Interviewer: The target is the type I-E CRISPR-associated protein Cse2/CasB: MAHSRSTLHRRCVMPDAEEDLRYPADLAPSLAAALHSEGFPNGDRAALKRMGISGRTPLAYWRFLLRRVPERWQGDRYRLGWRTLICALALQHQSPQDGHRPLGRALAELGFSEARLEGLLAAEARVLATLMLRAARRIAAQRVRCDWRDFAQLLFAFNDDSRERINERIARDFYHISTIKPTAA

The starting nanobody is: DVQLVESGGGLVQAGGSLRLSCAASGFIIRYFDMYWGRQAPGKGREWVSGIKWLGGSTAYASSVKGRFTISRDNAKNTLYLQMNNLKPEDTALYYCARENFANWDPLDLYWGQGTQVTVSS

Predicted complex (target, then binder):
């Protein structure tokens, strides 16, 4: 028998765990999992695919964002980044997240030219968001899996030091210049 | 296919303990809030406990707080409910559940089939 909505709601108190995440980009794997979970409404996903970074924001975006993004990261400075990331993830096929495949490696495998990479790493604000969505469409078309935390970090790098660190990592991964590290089993 | 398969129920004497398991397949529990609920005979389903995917914060119904412990093993994709000091009023069909996005109602969960717990006097 189905349970009462009001009874379940009244008895469920779950503390917000926002303090466990240090950076907005840490949400990317969970957003990917939720967007591609069985039962996620097809109409909502389609609206998110179509929304891009300009124009009126669909209700599907607000339903998803308000449920999955902690309130501290819902302010104006994050709006372009979330819209870009959520659209980009919605464009992907199932299981887009692979924490063992850095974005820079994925871009190299997609055949990005050095000029195209340089343009991406130099871009800011809406130009960056536009180029990132373009990259996301190519990722989707080739069904490449990658670490969407890198994608999100680029979108949310609001100071020069953070941007430089993320740019360096993407470049190193693009050229496959690596330090030998243990891989996850 | 998303599946939640509960196990570990049974008949136990009052004061005893049981550990329920919920094996999840078709999704990675790491990225979802997970819950236990129960339905006693002739009553509606009630929430028992929940665990948030982010940070692992837990919450309990007042009737079970201090006696029940929710946990999960992300490597095994399995949710647990340790039930200690069981009372006859804990007799119910126990269900695990995952958060659901189907109609954006936070109380509309993806439920398992349940495992019976019967606590004798």
């Amino acid at each position: 028998m189905a349970h009462s909505r009001s009874t379940l709601h009244r008895r469920c108190v779950m503390p917000d765990a926002e303090e466990d995440l240090r950076y907005p980009a840490d949400l990317a794997p969970s957003l990917a999992a939720a967007l591609h979970s069985e039962g996620f409404p097809n109409g909502d996903r389609a609206a998110l695919k179509r929304m891009g970074i300009s124009g009126r924001t669909p209700l599907a975006y607000w339903r998803f964002l308000l449920r999955r993004v902690p309130e501290r990261w819902q302010g104006d400075r994050y709006r372009l980044g979330w819209r870009t990331l959520i659209c980009a993830l919605a464009l992907q096929h199932q299981s887009p997240q692979d924490g063992h495949r850095p974005l820079g490696r994925a871009l190299a495998e997609l055949g990005f030219s050095e000029a195209r990479l340089e343009g991406l790493l130099a871009a800011e604000a809406r130009v960056l968001a536009t180029l990132m969505l373009r990259a996301a469409r190519r990722i989707a078309a080739q069904r490449v899996r990658c670490d969407w935390r890198d994608f999100a970090q680029l979108l949310f790098a609001f100071n020069d030091d953070s941007r430089e660190r993320i740019n360096e990592r993407i470049a190193r991964d693009f050229y496959h210049i690596s330090t030998i590290k243990p891989t996850a089993a | 296919d998303v599946q939640l398969v509960e196990s570990g129920g049974g008949l136990v004497q009052a004061g005893g303990s049981l550990r329920l398991s919920c094996a999840a397949s078709g999704f990675i529990i790491r990225y979802f809030d997970m819950y236990w609920g129960r339905q006693a005979p002739g009553k509606g389903r009630e929430w028992v406990s929940g665990i948030k995917w982010l940070g692992g914060s837990t919450a309990y119904a007042s009737s079970v707080k201090g006696r029940f412990t929710i946990s999960r093993d992300n490597a095994k994709n399995t949710l647990y409910l340790q039930m200690n000091n069981l009372k006859p009023e804990d007799t119910a069909l126990y269900y695990c559940a995952r958060e659901n996005f189907a109609n954006w109602d936070p109380l509309d969960l993806y439920w398992g089939q349940g495992t019976q717990v019967t606590v004798s006097s």

How does it sit?

Designer: Numbering each chain sequentially, CDR1 rests on the target's P29–S37 stretch, CDR2 spans target M14 to S30, and CDR3 gathers around target F40, R67 and R68. All structures and outcomes here are computed predictions, untested by experiment.

Interviewer: What about G50K/L54G/E99V?

Designer: In CDR2, G50 grazes target M14 and L54 meets target L21; CDR3's E99 forms salt bridges with target R67 and R68. This step is expected to hurt badly. No reliable pose emerges, perhaps because charge pairing and hydrophobic contact disappear together.

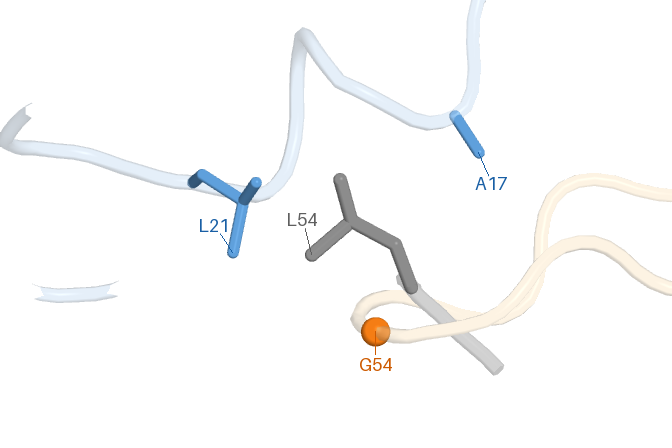
L54G near target A17 and L21, with the old side chain gray, the new orange and target residues blue. The close-ups each come from a single predicted structure, whose polar contacts are dashed; the discussion ignores those that don't recur across predictions.

Interviewer: And F32M/W53E/E99F?

Designer: Besides changing E99, it replaces CDR1's F32, against target A33, A34 and S37, and CDR2's W53, against target L27 and S30. It is predicted to diminish binding sharply. The nanobody has no convincing placement, possibly missing those rings and salt bridges.

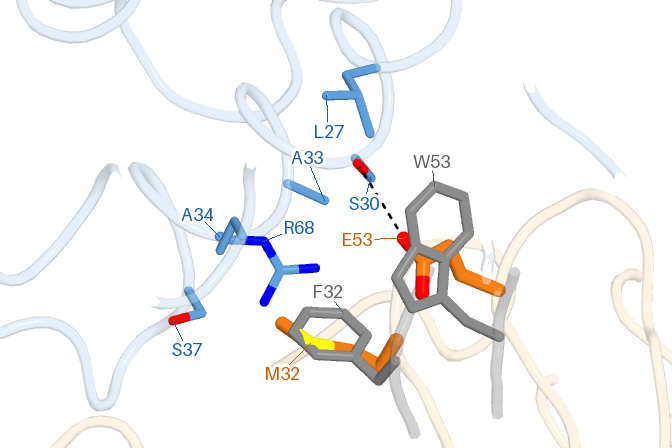
W53E/F32M near target L27, S30, A33 and A34.

Interviewer: How does I29L/L54F/G55N fare?

Designer: CDR1's I29 lacks steady contact, L54 touches target L21, and G55 makes a backbone hydrogen bond to target D20. Predicted binding is essentially unchanged, so the start stays. The pose shifts, and F54 adds target P70, perhaps offsetting the loss of that bond and some packing elsewhere.

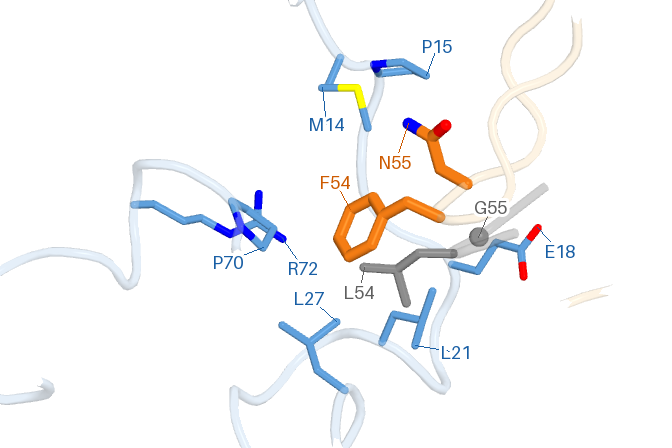
L54F/G55N near target E18, L21 and P70.

Interviewer: What of E99H/A102Y/W104H, in CDR3?

Designer: E99 pairs with the target arginines, and A102 brushes target G39 and P41. W104 nestles among target F40, P41, R63, F64 and R67, hydrogen-bonding to target D44. These substitutions are expected to hurt severely. No dependable pose remains; histidine probably replaces neither the acid nor the large ring, though Y102's bulk could contribute.

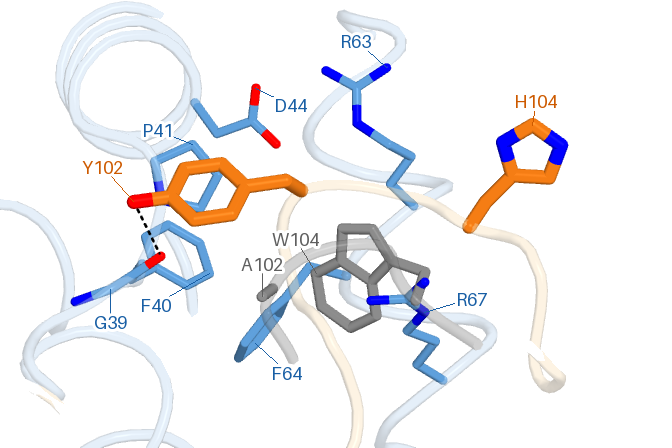
W104H/A102Y near target F40, D44 and F64.

Interviewer: And D33S/W53F/S57Q?

Designer: CDR1's D33 has no steady partner, W53 covers target L27 and S30, and CDR2's S57 skims target M14, P15 and A17. This is predicted to boost binding and becomes the working design. F53 meets target R68, L54 takes over target L27 and S30, and Q57 hydrogen-bonds to target E19, although G55 loses its bond. The smaller ring may give leucine room while glutamine reaches farther.

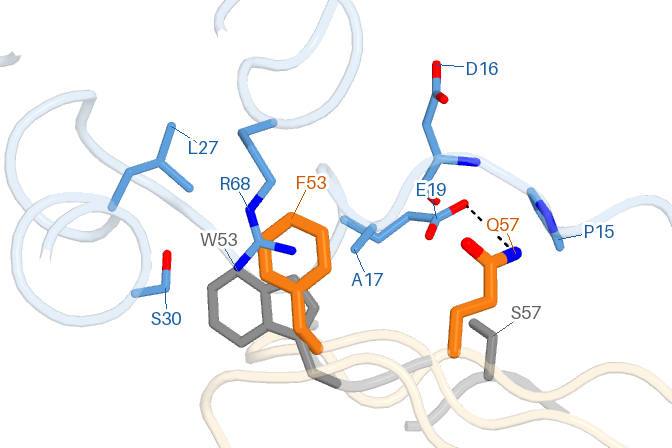
S57Q/W53F near target E19, L27 and R68.

Interviewer: What does M34N/N100S/L107I do?

Designer: CDR1's M34 lacks steady contact; in CDR3, N100 has a backbone hydrogen bond with target R67 and L107 touches target H9. The step is expected to help and is carried forward. In a shifted pose, S100 keeps the bond, I107 reaches target R67, and framework D1 leaves target E38, plausibly easing repulsion between acids.

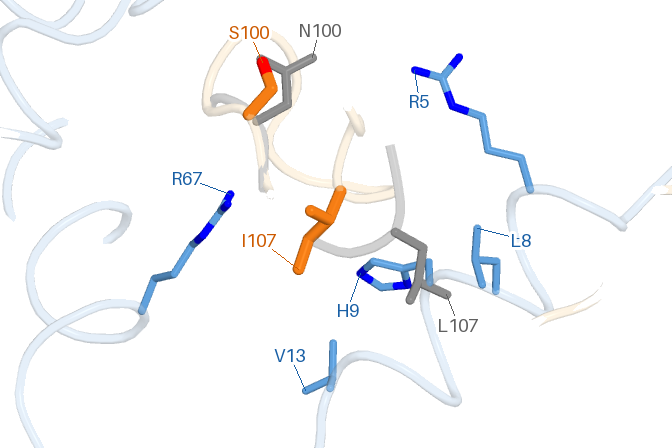
L107I/N100S near target H9 and R67.

Interviewer: And K52N/F53W/I107L?

Designer: CDR2's K52 lies against target D16, F53 against target R68, and I107 against target R67. Replacing them is predicted to diminish binding. N52 only grazes the target, L107 moves to target L8 and H9, and W53 takes target L27 and S30 from L54, suggesting that the larger ring crowds its neighbor.

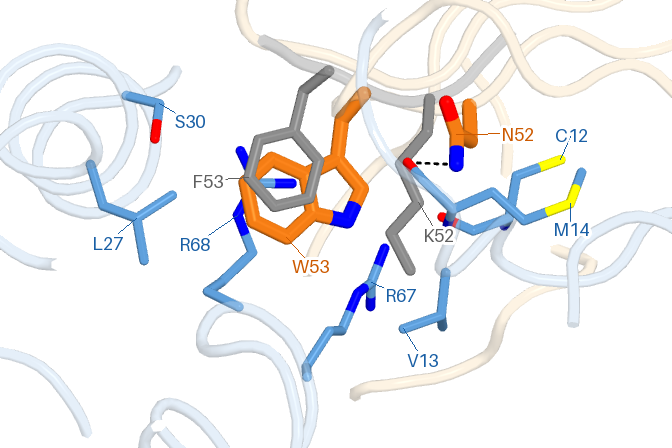
F53W/K52N near target M14, L27 and S30.

Interviewer: How about Y31Q/F53Q?

Designer: CDR1's Y31 lies over target P29, S30 and A33, with a backbone hydrogen bond to target R68, which F53 also touches. The pair is expected to hurt greatly. No credible pose results; flexible, polar glutamines presumably cannot replace flat packing surfaces.

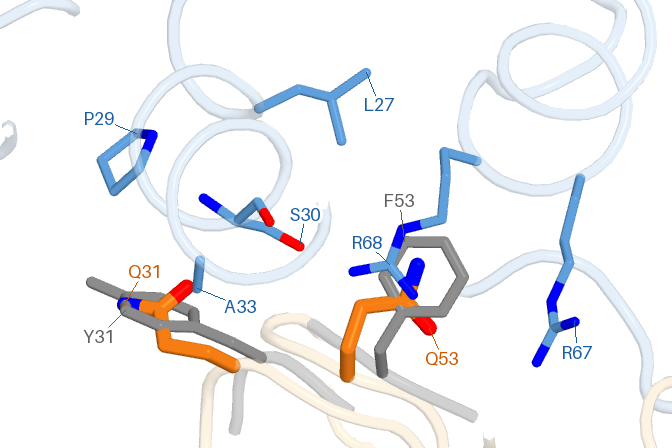
Y31Q/F53Q near target P29, A33 and R68.

Interviewer: And Y31R/G55A?

Designer: Y31 holds that same helical patch, while G55 now just brushes target D20. This is predicted to diminish binding steeply. Yet R31 keeps tyrosine's partners and A55 meets target E18. Binder D1 again approaches target E38, but the contacts hardly explain so large a drop.

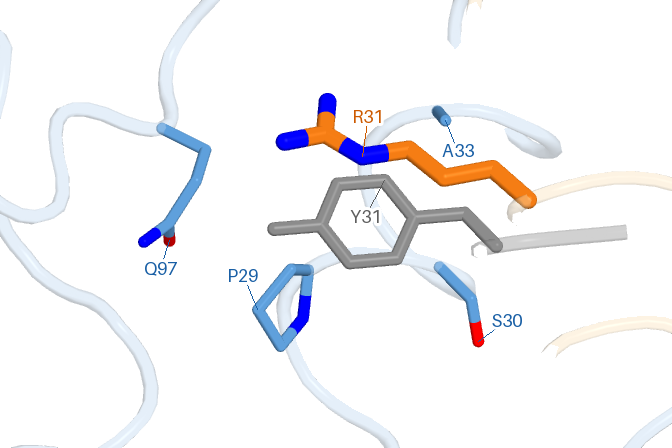
Y31R near target P29, S30 and A33.

Interviewer: What happens with Y35F/I107D?

Designer: CDR1's Y35 grazes target C12, and I107 leans on target R67. The step is expected to make little difference and is not kept. D107 has no steady partner, but the pose shifts and W104 regains packing against target P41 and D44, possibly compensating.

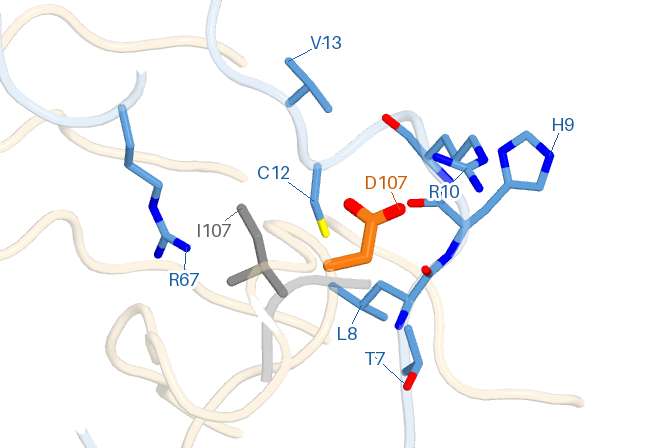
I107D near target H9 and R67.

Interviewer: And Y35L/L54F/I107V?

Designer: Y35 and I107 sit as before, and L54 spans target L21, L27 and S30. The combination is expected to hurt. L35 reaches target L8, F54 adds target D20, and V107 retains target R67, so the contacts offer no clear cause.

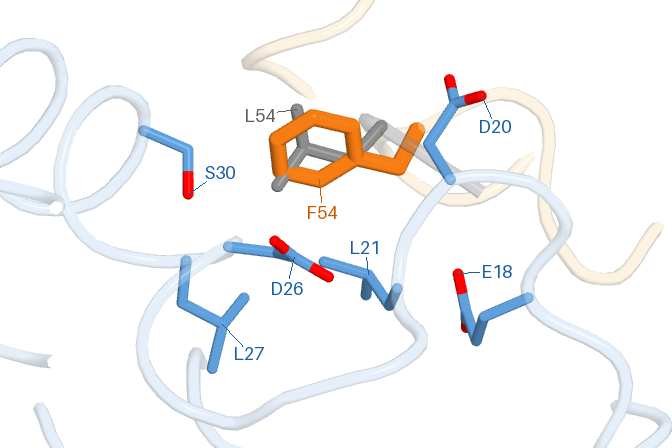
L54F near target D20, L21 and L27.

Interviewer: What about K52R/L54F/S100N?

Designer: K52 touches target D16, L54 covers its patch around target L27, and S100 bonds to target R67. This is predicted to diminish binding. R52 bonds to target P15's backbone and N100 keeps its bond, but F54 loses target L27. W104 also loses target F40, F64 and D44, which may matter more.

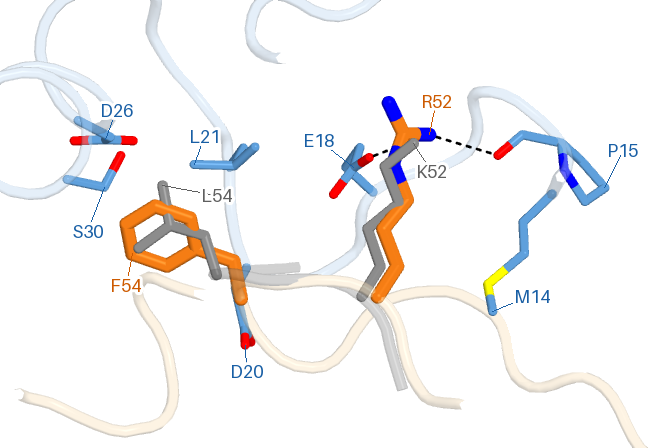
L54F/K52R near target P15, D20 and L21.

Interviewer: And L54V/S100R/F101Y?

Designer: L54 and S100 have those same partners, while CDR3's F101 fits among target A34, F40, R67 and R68. These are expected to hurt heavily. The pose shifts: V54 leaves target L27 and S30, R100 loses the bond, and Y101 loses target A34 and R68. Positive charge near arginines, or a hydroxyl in a partly hydrophobic pocket, could be responsible.

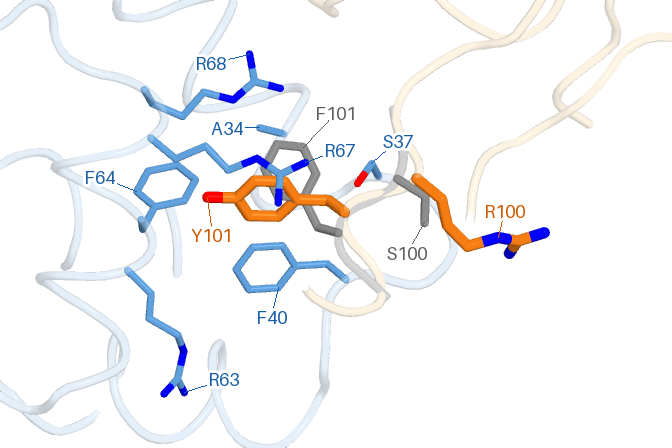
F101Y/S100R near target F40, F64 and R67, with the old binder laid onto the new pose.

Interviewer: How does N103G/D108P fare?

Designer: In CDR3, N103 skims target R67, and D108 forms a salt bridge with target R5. The pair is predicted to boost binding and joins the working design. The bridge goes, but G103 makes a backbone hydrogen bond to target R67, F101 gains target F64, and A102 meets target G39. Flexible glycine and rigid proline may together settle the loop.

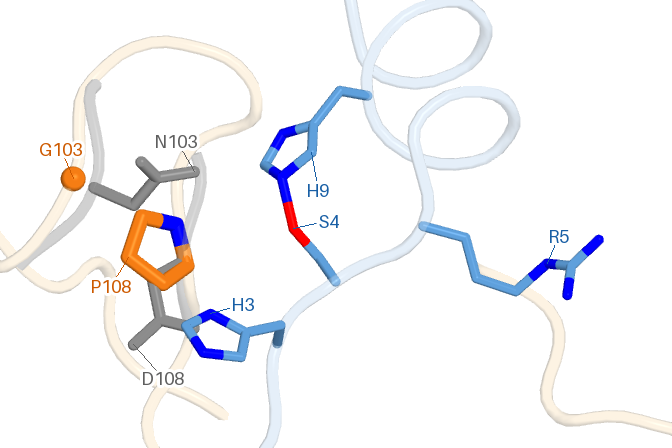
D108P/N103G with target H3, R5 and H9.

Interviewer: And F53W/L54F/I107L?

Designer: F53 touches target R68, L54 target L21, L27 and S30, and I107 target R67. This step is expected to hurt badly. W53 takes target L27 and S30 from position 54, L107 has no steady contact, and G103's bond disappears. Extra CDR2 bulk may disturb the fit.

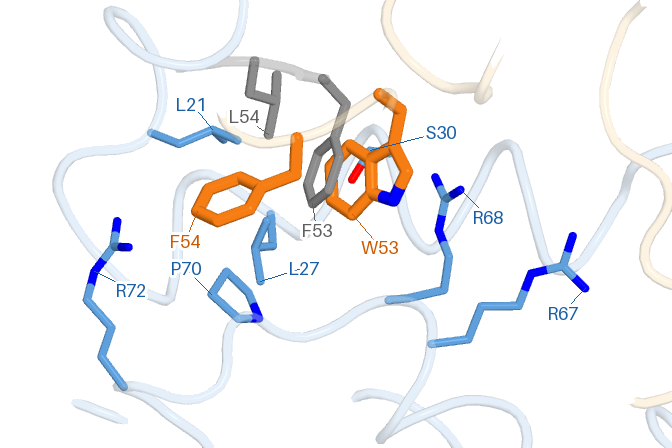
F53W/L54F near target L21, L27, R68 and P70.

Interviewer: Which design comes out best?

Designer: The one carrying D33S/M34N/W53F/S57Q/N100S/N103G/L107I/D108P, which together are predicted to boost binding greatly over the start: DVQLVESGGGLVQAGGSLRLSCAASGFIIRYFSNYWGRQAPGKGREWVSGIKFLGGQTAYASSVKGRFTISRDNAKNTLYLQMNNLKPEDTALYYCARESFAGWDPIPLYWGQGTQVTVSS

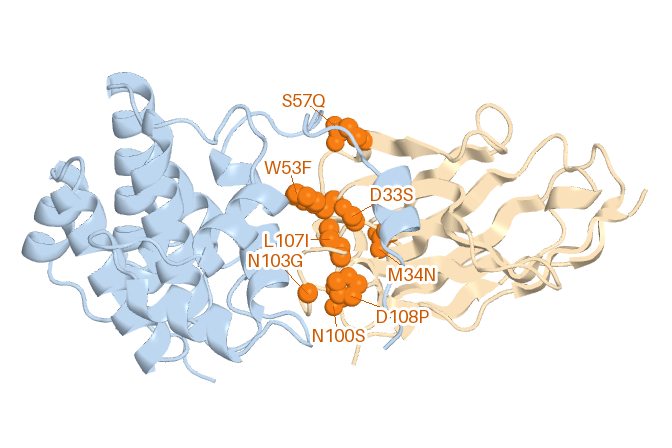
The final complex, target pale blue and binder pale orange, with side chains changed from the start as orange spheres.

Interviewer: What does this target want from a binder?

Designer: The predictions favor surrounding target R67 and R68 with an acid at binder position 99, backbone hydrogen bonds from small residues at 100 and 103, and phenylalanines at 53 and 101. They favor tryptophan at 104 beside target F40, D44 and F64, and aromatics at 31 and 32 on the helix around target A33. In CDR2, L54 supplies hydrophobic packing, while the long, polar K52 and Q57 engage the target's M14–E18 loop.

The substitutions come in groups, so individual roles remain inferences. Still, the predictions argue against removing the binder's E99 or its central aromatics, placing arginine at 31 or 100, or combining tryptophan at 53 with leucine at 107.